# Minibinder design against a DUF1266 domain-containing protein

The target is a DUF1266 domain-containing protein from Bacteroidota.

Target sequence: MLKELKSNSESYIVTCKQLWEAKIEPFEYLDYKPELQKKLEGIALNHKNQNRLSDFYQYLQEGQYWINLWTAYFLLEVFELKESDKLLGLNNEAGIIDFCFETVERNQPYLKKIIAKSNCEKWIKKKNDIQH

Starting binder: MSEEAKKMLKELARLLSQLTPNNPEYEEYFREAKALLEEMIAAGILTPEEAEAYRRRLIIIRIFYEEMKKDQ

Every structure and every effect on binding described here is a computational prediction, not a measurement.

## Step 1

Does Glu67→Arg in the binder's third helix weaken or strengthen its grip? It is predicted to weaken it. Glu67 rests against the target's Ile13 and Val14, whereas arginine keeps only Val14, and the binder's Arg57 loses its hydrogen bond to target Gln61. A positive charge may sit poorly near the target's Lys17. The starting binder remains the working design.

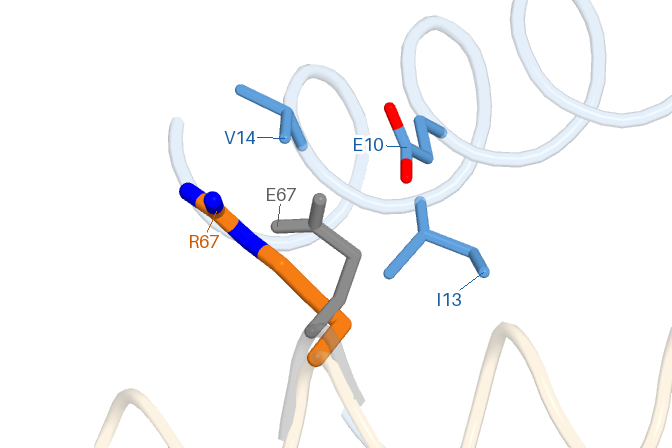
Glu67→Arg beside target Glu10, Ile13 and Val14, with the old side chain gray, the new one orange and target residues blue. These views use one predicted model apiece and draw its polar contacts as dashes; the discussion ignores those that don't recur across predictions.

## Step 2

How should a variant with Ala53→Leu, Arg57→Lys and Phe64→Lys rank against the working design? Far below it in predicted binding, with no reliable placement on the target. Originally, Ala53 meets target Leu88, Arg57 hydrogen-bonds to Gln61 and the Gly89 backbone, and Phe64 lies against Ile13, Tyr59, Glu62 and Ile67. Lysine in that largely hydrophobic patch may be costly, though any of these substitutions could contribute.

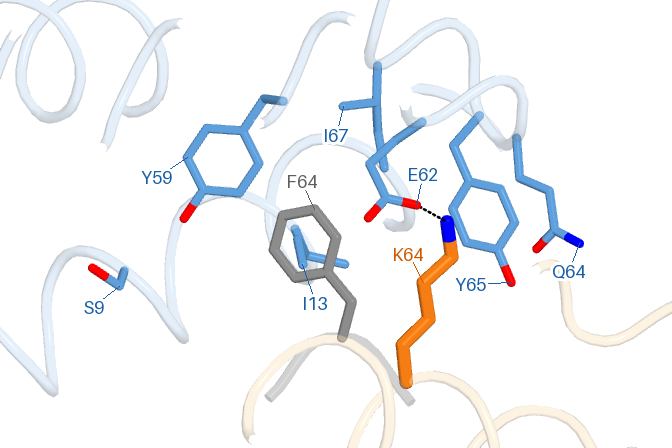
Phe64→Lys among target Ile13, Tyr59, Glu62 and Ile67.

## Step 3

True or false: a variant with Glu50→Tyr, Tyr54→Gln and Arg57→Gly binds about as well as the working design? False; predicted binding is far worse, and the arrangement is uncertain. The original residues all reach one target loop: Glu50 hydrogen-bonds to Asn92, Tyr54 covers Gly89, and Arg57 touches Leu90. Glycine removes arginine's side-chain bonds and tends to loosen helices, making it a plausible but unproven cause.

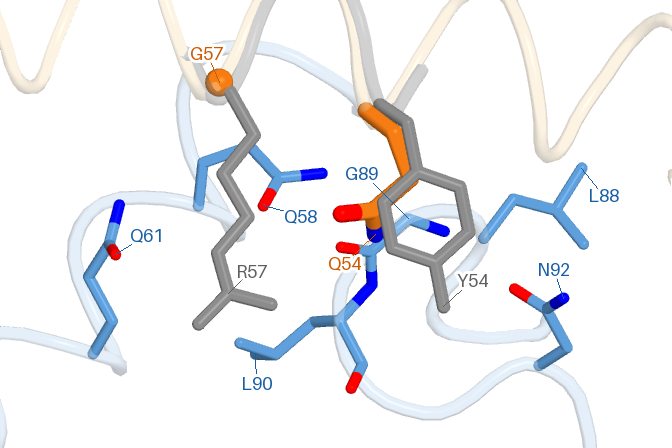
Arg57→Gly and Tyr54→Gln, overlaid on the earlier pose, near target Gln61, Gly89 and Leu90.

## Step 4

What do Glu52→Leu, Ile61→Leu and Glu67→Lys do to the bound state? They greatly destabilise it in the prediction, leaving no dependable pose. Glu52 and Ile61 only graze the target's Met1 and Gln61, respectively. Suspicion therefore falls on position 67, which again turns positive, although this step does not isolate it.

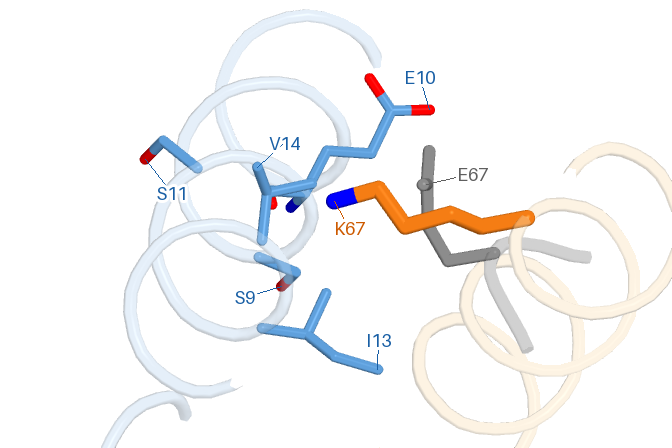
Glu67→Lys, overlaid on the earlier pose, beside target Glu10, Ile13 and Val14.

## Step 5

Does Met68→His impair binding? Yes, predicted binding is severely impaired, and the binder cannot be placed with confidence. Met68, near the end of the third helix, lies against target Ile13, Glu62 and Gln64. A rigid, polar ring probably fits this spot less well than an aliphatic side chain.

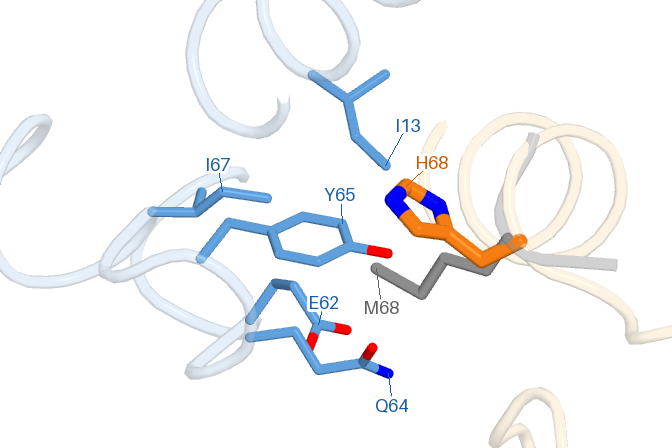
Met68→His, overlaid on the earlier pose, near target Ile13, Glu62 and Gln64.

## Step 6

Is Arg56→Val predicted to strengthen or weaken binding? To strengthen it. Arg56 touches target Met1 and forms a salt bridge with Asp55, but also sits close to the positive Arg52. Valine instead nestles against Leu5 and Asp55. Relief from repulsion and the hydrophobic contact apparently outweigh the lost bridge. This variant becomes the working design.

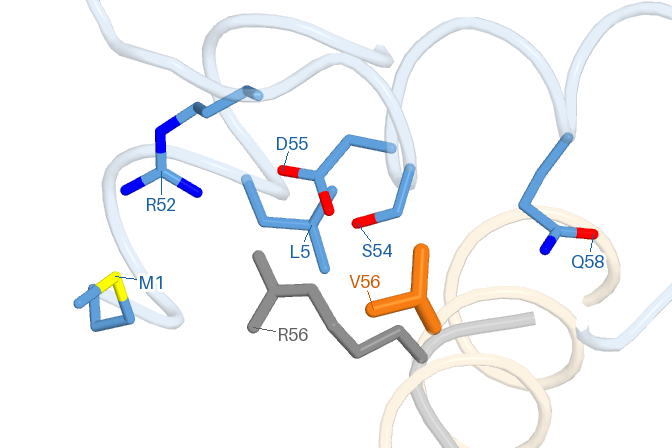
Arg56→Val near target Met1, Leu5, Arg52 and Asp55.

## Step 7

Does Tyr54→Gln loosen or tighten the binder's hold? It is expected to loosen it. Tyrosine lies against target Gly89, while glutamine merely brushes Gly89 and Leu90. The binder's Arg57 also loses contact with target Gln58, and Met68 with Gln64. In this setting, glutamine seems not to replace the surface that the ring supplied, and Tyr54 stays.

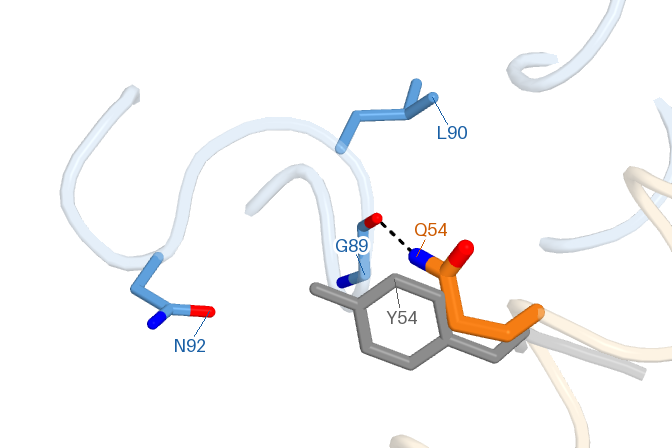
Tyr54→Gln beside target Gly89, Leu90 and Asn92.

## Step 8

Where does a variant with Lys10→Asp, Tyr54→Gln and Ile63→Thr rank? Far below the working design in predicted binding. Asp10, in the first helix, grazes target Asn91, and Gln54 again makes little contact. Ile63 meets target Lys6, Ser9 and Glu10; threonine trades Lys6 for Ile13. The binder's Glu66 gains a salt bridge to Lys6, but Glu67 loses one to Lys17. Polarity at 63 may add to the cost of Gln54.

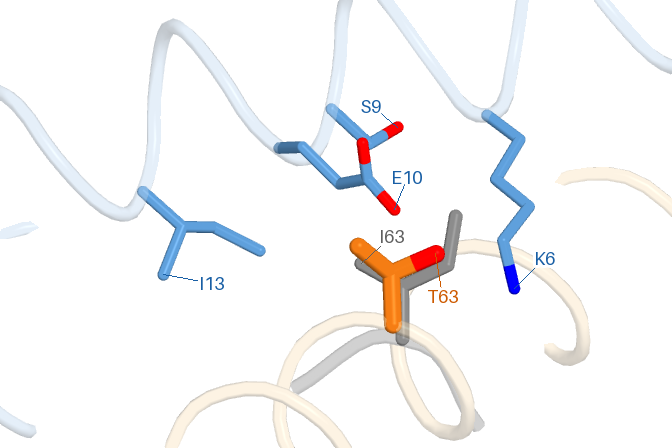
Ile63→Thr among target Lys6, Ser9, Glu10 and Ile13.

## Step 9

True or false: Glu50→Ala, Ile59→Thr and Ile63→Val together leave binding about equal? False; the variant is predicted to bind worse, in a different pose. Glu50 only skims target Leu88 and Asn92, but Ile59 rests on Leu2 and Leu5, and Ile63 lies along the same target helix. None of the replacements keeps steady contact, suggesting that the smaller side chains anchor this region poorly.

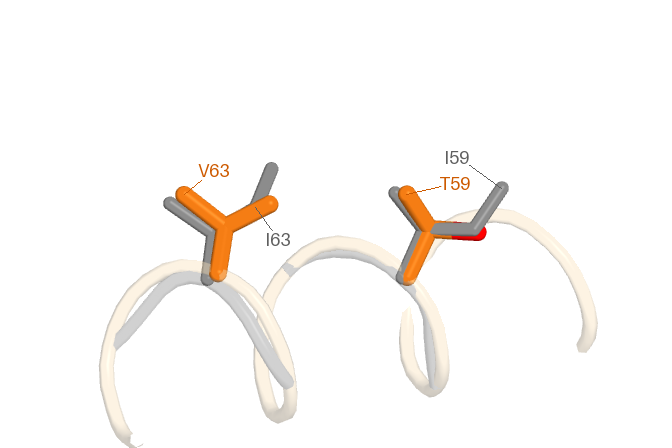
Ile63→Val and Ile59→Thr, with the earlier binder overlaid on the variant's pose and no target residue close enough to draw.

## Step 10

How does Ala53→Tyr affect the bound state? It is predicted to destabilise it. Alanine fits against target Leu88, whereas tyrosine meets Leu90 with the binder in a different pose. There may be too little room for a large ring in the original arrangement.

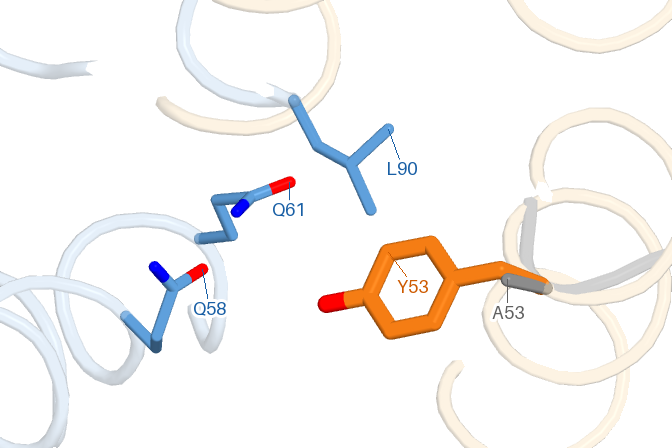
Ala53→Tyr near target Gln58, Gln61 and Leu90, with the earlier binder overlaid on the variant's pose.

## Step 11

Do Tyr54→Gln, Phe64→Val and Met68→Val impair binding? No, they improve predicted binding. Val64 keeps phenylalanine's contacts with target Ile13 and Glu62, exchanging Ile67 for Gln64. Val68 retains Gln64 and adds Tyr65. Gln54, in place of tyrosine's contact with Gly89, now rests on Leu90, as does the binder's Leu12.

Since Gln54 alone was unfavourable, the valines probably help, perhaps by letting the helix settle differently, but neither is tested alone. All three substitutions enter the working design.

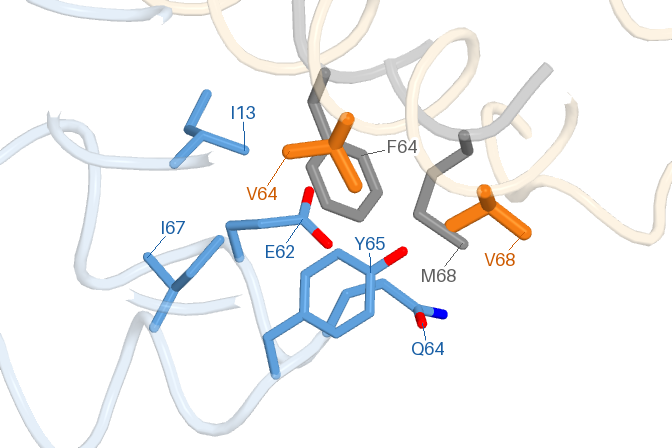
Phe64→Val and Met68→Val beside target Ile13, Glu62, Gln64 and Tyr65.

## Step 12

Is Lys10→Asp predicted to strengthen or weaken binding? Neither; it stays about the same. Lysine only brushes target Asn91, while aspartate hydrogen-bonds to it. A bond at the rim of the interface may gain little over bonding to water. The working design keeps Lys10.

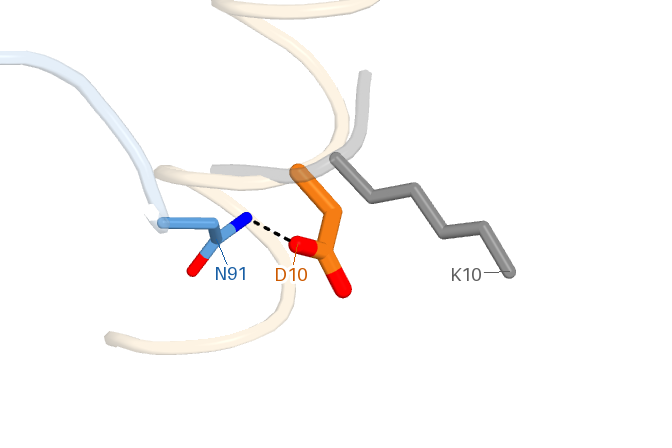
Lys10→Asp beside target Asn91.

## Step 13

Do Leu9→Ala, Ala13→Ile and Glu49→Asn weaken or strengthen the grip? Neither; the predicted grip is essentially unchanged. In the first helix, Ile13 makes fuller contact with target Leu90 than alanine does. Position 9 still only grazes Leu90 and Asn91, and position 49 Leu88. These positions appear peripheral, though opposing effects could cancel. None of the substitutions is kept.

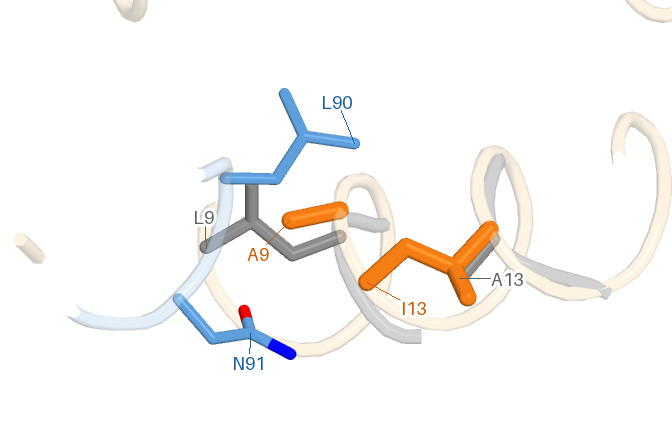
Leu9→Ala and Ala13→Ile near target Leu90 and Asn91.

## Step 14

How should a variant with Leu12→Ile, Gln54→Thr and Ile60→Phe rank? Below the working design in predicted binding. Positions 12 and 54 both stay on target Leu90. Phe60 keeps isoleucine's contacts with Gln58 and Tyr59 and also reaches Leu5 and Ser9. The contacts do not explain the decline.

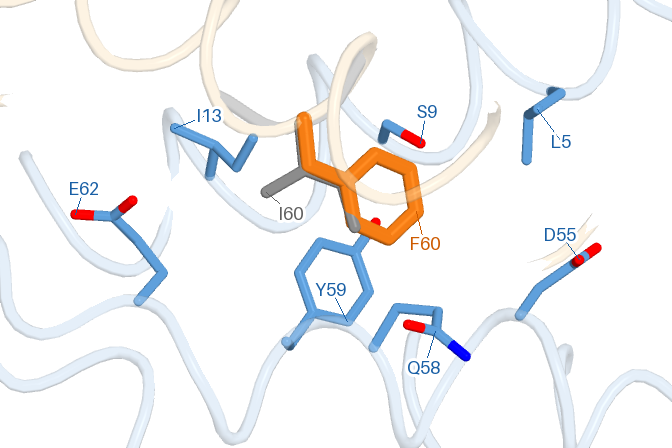
Ile60→Phe among target Leu5, Ser9, Gln58 and Tyr59.

## Step 15

True or false: the Ile59→Phe variant and the working design bind about equally? True, according to the prediction. Phenylalanine keeps target Leu5 and extends to Lys6 and Ser9, while the binder's Ile63 loses Ser9. The ring seems partly to take over its neighbour's role, and Ile59 is retained.

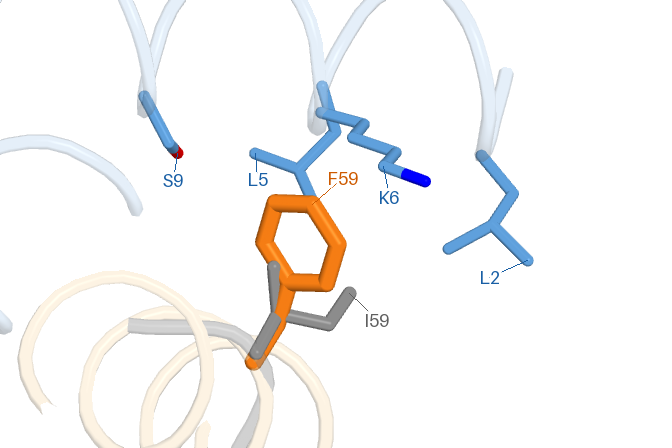
Ile59→Phe near target Leu2, Leu5, Lys6 and Ser9.

## Step 16

What is the effect of Pro21→Val, Ile59→Asn and Lys70→Tyr on the bound state? It is greatly destabilised in the prediction. Pro21, in a loop, and Lys70 only skim target Gln64 and Lys17, respectively, while Ile59 rests on Leu5. The pose shifts and none of the replacements holds steady contact. The binder's Val56 also leaves Leu5, and Leu12 and Gln54 leave Leu90. Polarity at 59 is a plausible cause, as in step 9, but is never isolated.

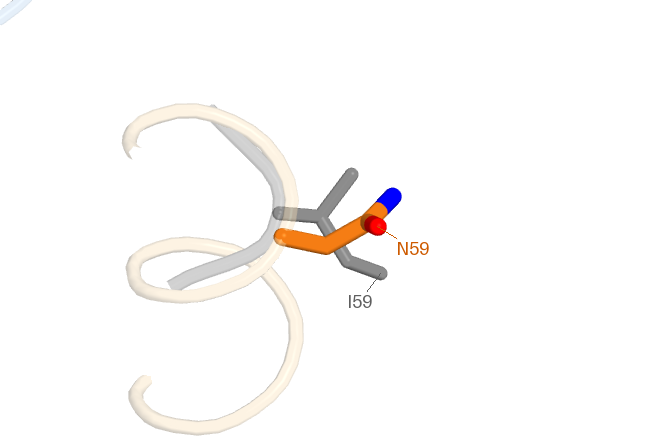
Ile59→Asn, with the earlier binder overlaid on the variant's pose and no target residue close enough to draw.

## The final design

The best design is that of step 11, carrying Tyr54→Gln, Arg56→Val, Phe64→Val and Met68→Val. It is predicted to bind far better than the starting binder, with a confidently modelled interface.

Final binder: MSEEAKKMLKELARLLSQLTPNNPEYEEYFREAKALLEEMIAAGILTPEEAEAQRVRLIIIRIVYEEVKKDQ

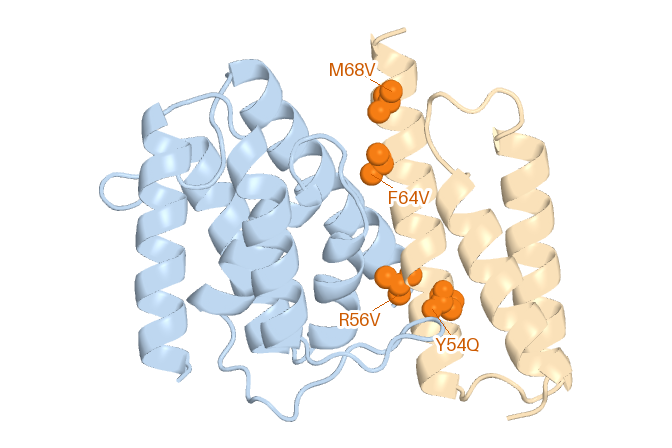
The final complex, with the target pale blue, the binder pale orange and side chains that differ from the start as orange spheres.

## What this target wants from a binder

The predictions favor a binder whose third helix presents a largely aliphatic face. Val56 and Ile59 cover target Leu5, and phenylalanine is tolerated at 59. Ile60 meets Gln58 and Tyr59, Ile63 and Val64 meet Ile13, and Val68 lies against Gln64 and Tyr65. The binder's Leu12 and Gln54 rest on target Leu90, though Gln54 is favored only alongside Val64 and Val68.

Charged residues complete the modelled interface. Arg57 bonds to the target's Gln61 backbone and Glu62, while Glu67 and Asp71 form salt bridges with Lys17.

Single substitutions argue against arginine at 56 or 67, histidine at 68 and tyrosine at 53. With less certainty, combined substitutions warn against replacing Arg57, against phenylalanine at 60, and against polar side chains at 59, 63 or 64. Extra contacts alone do not reliably improve predicted binding.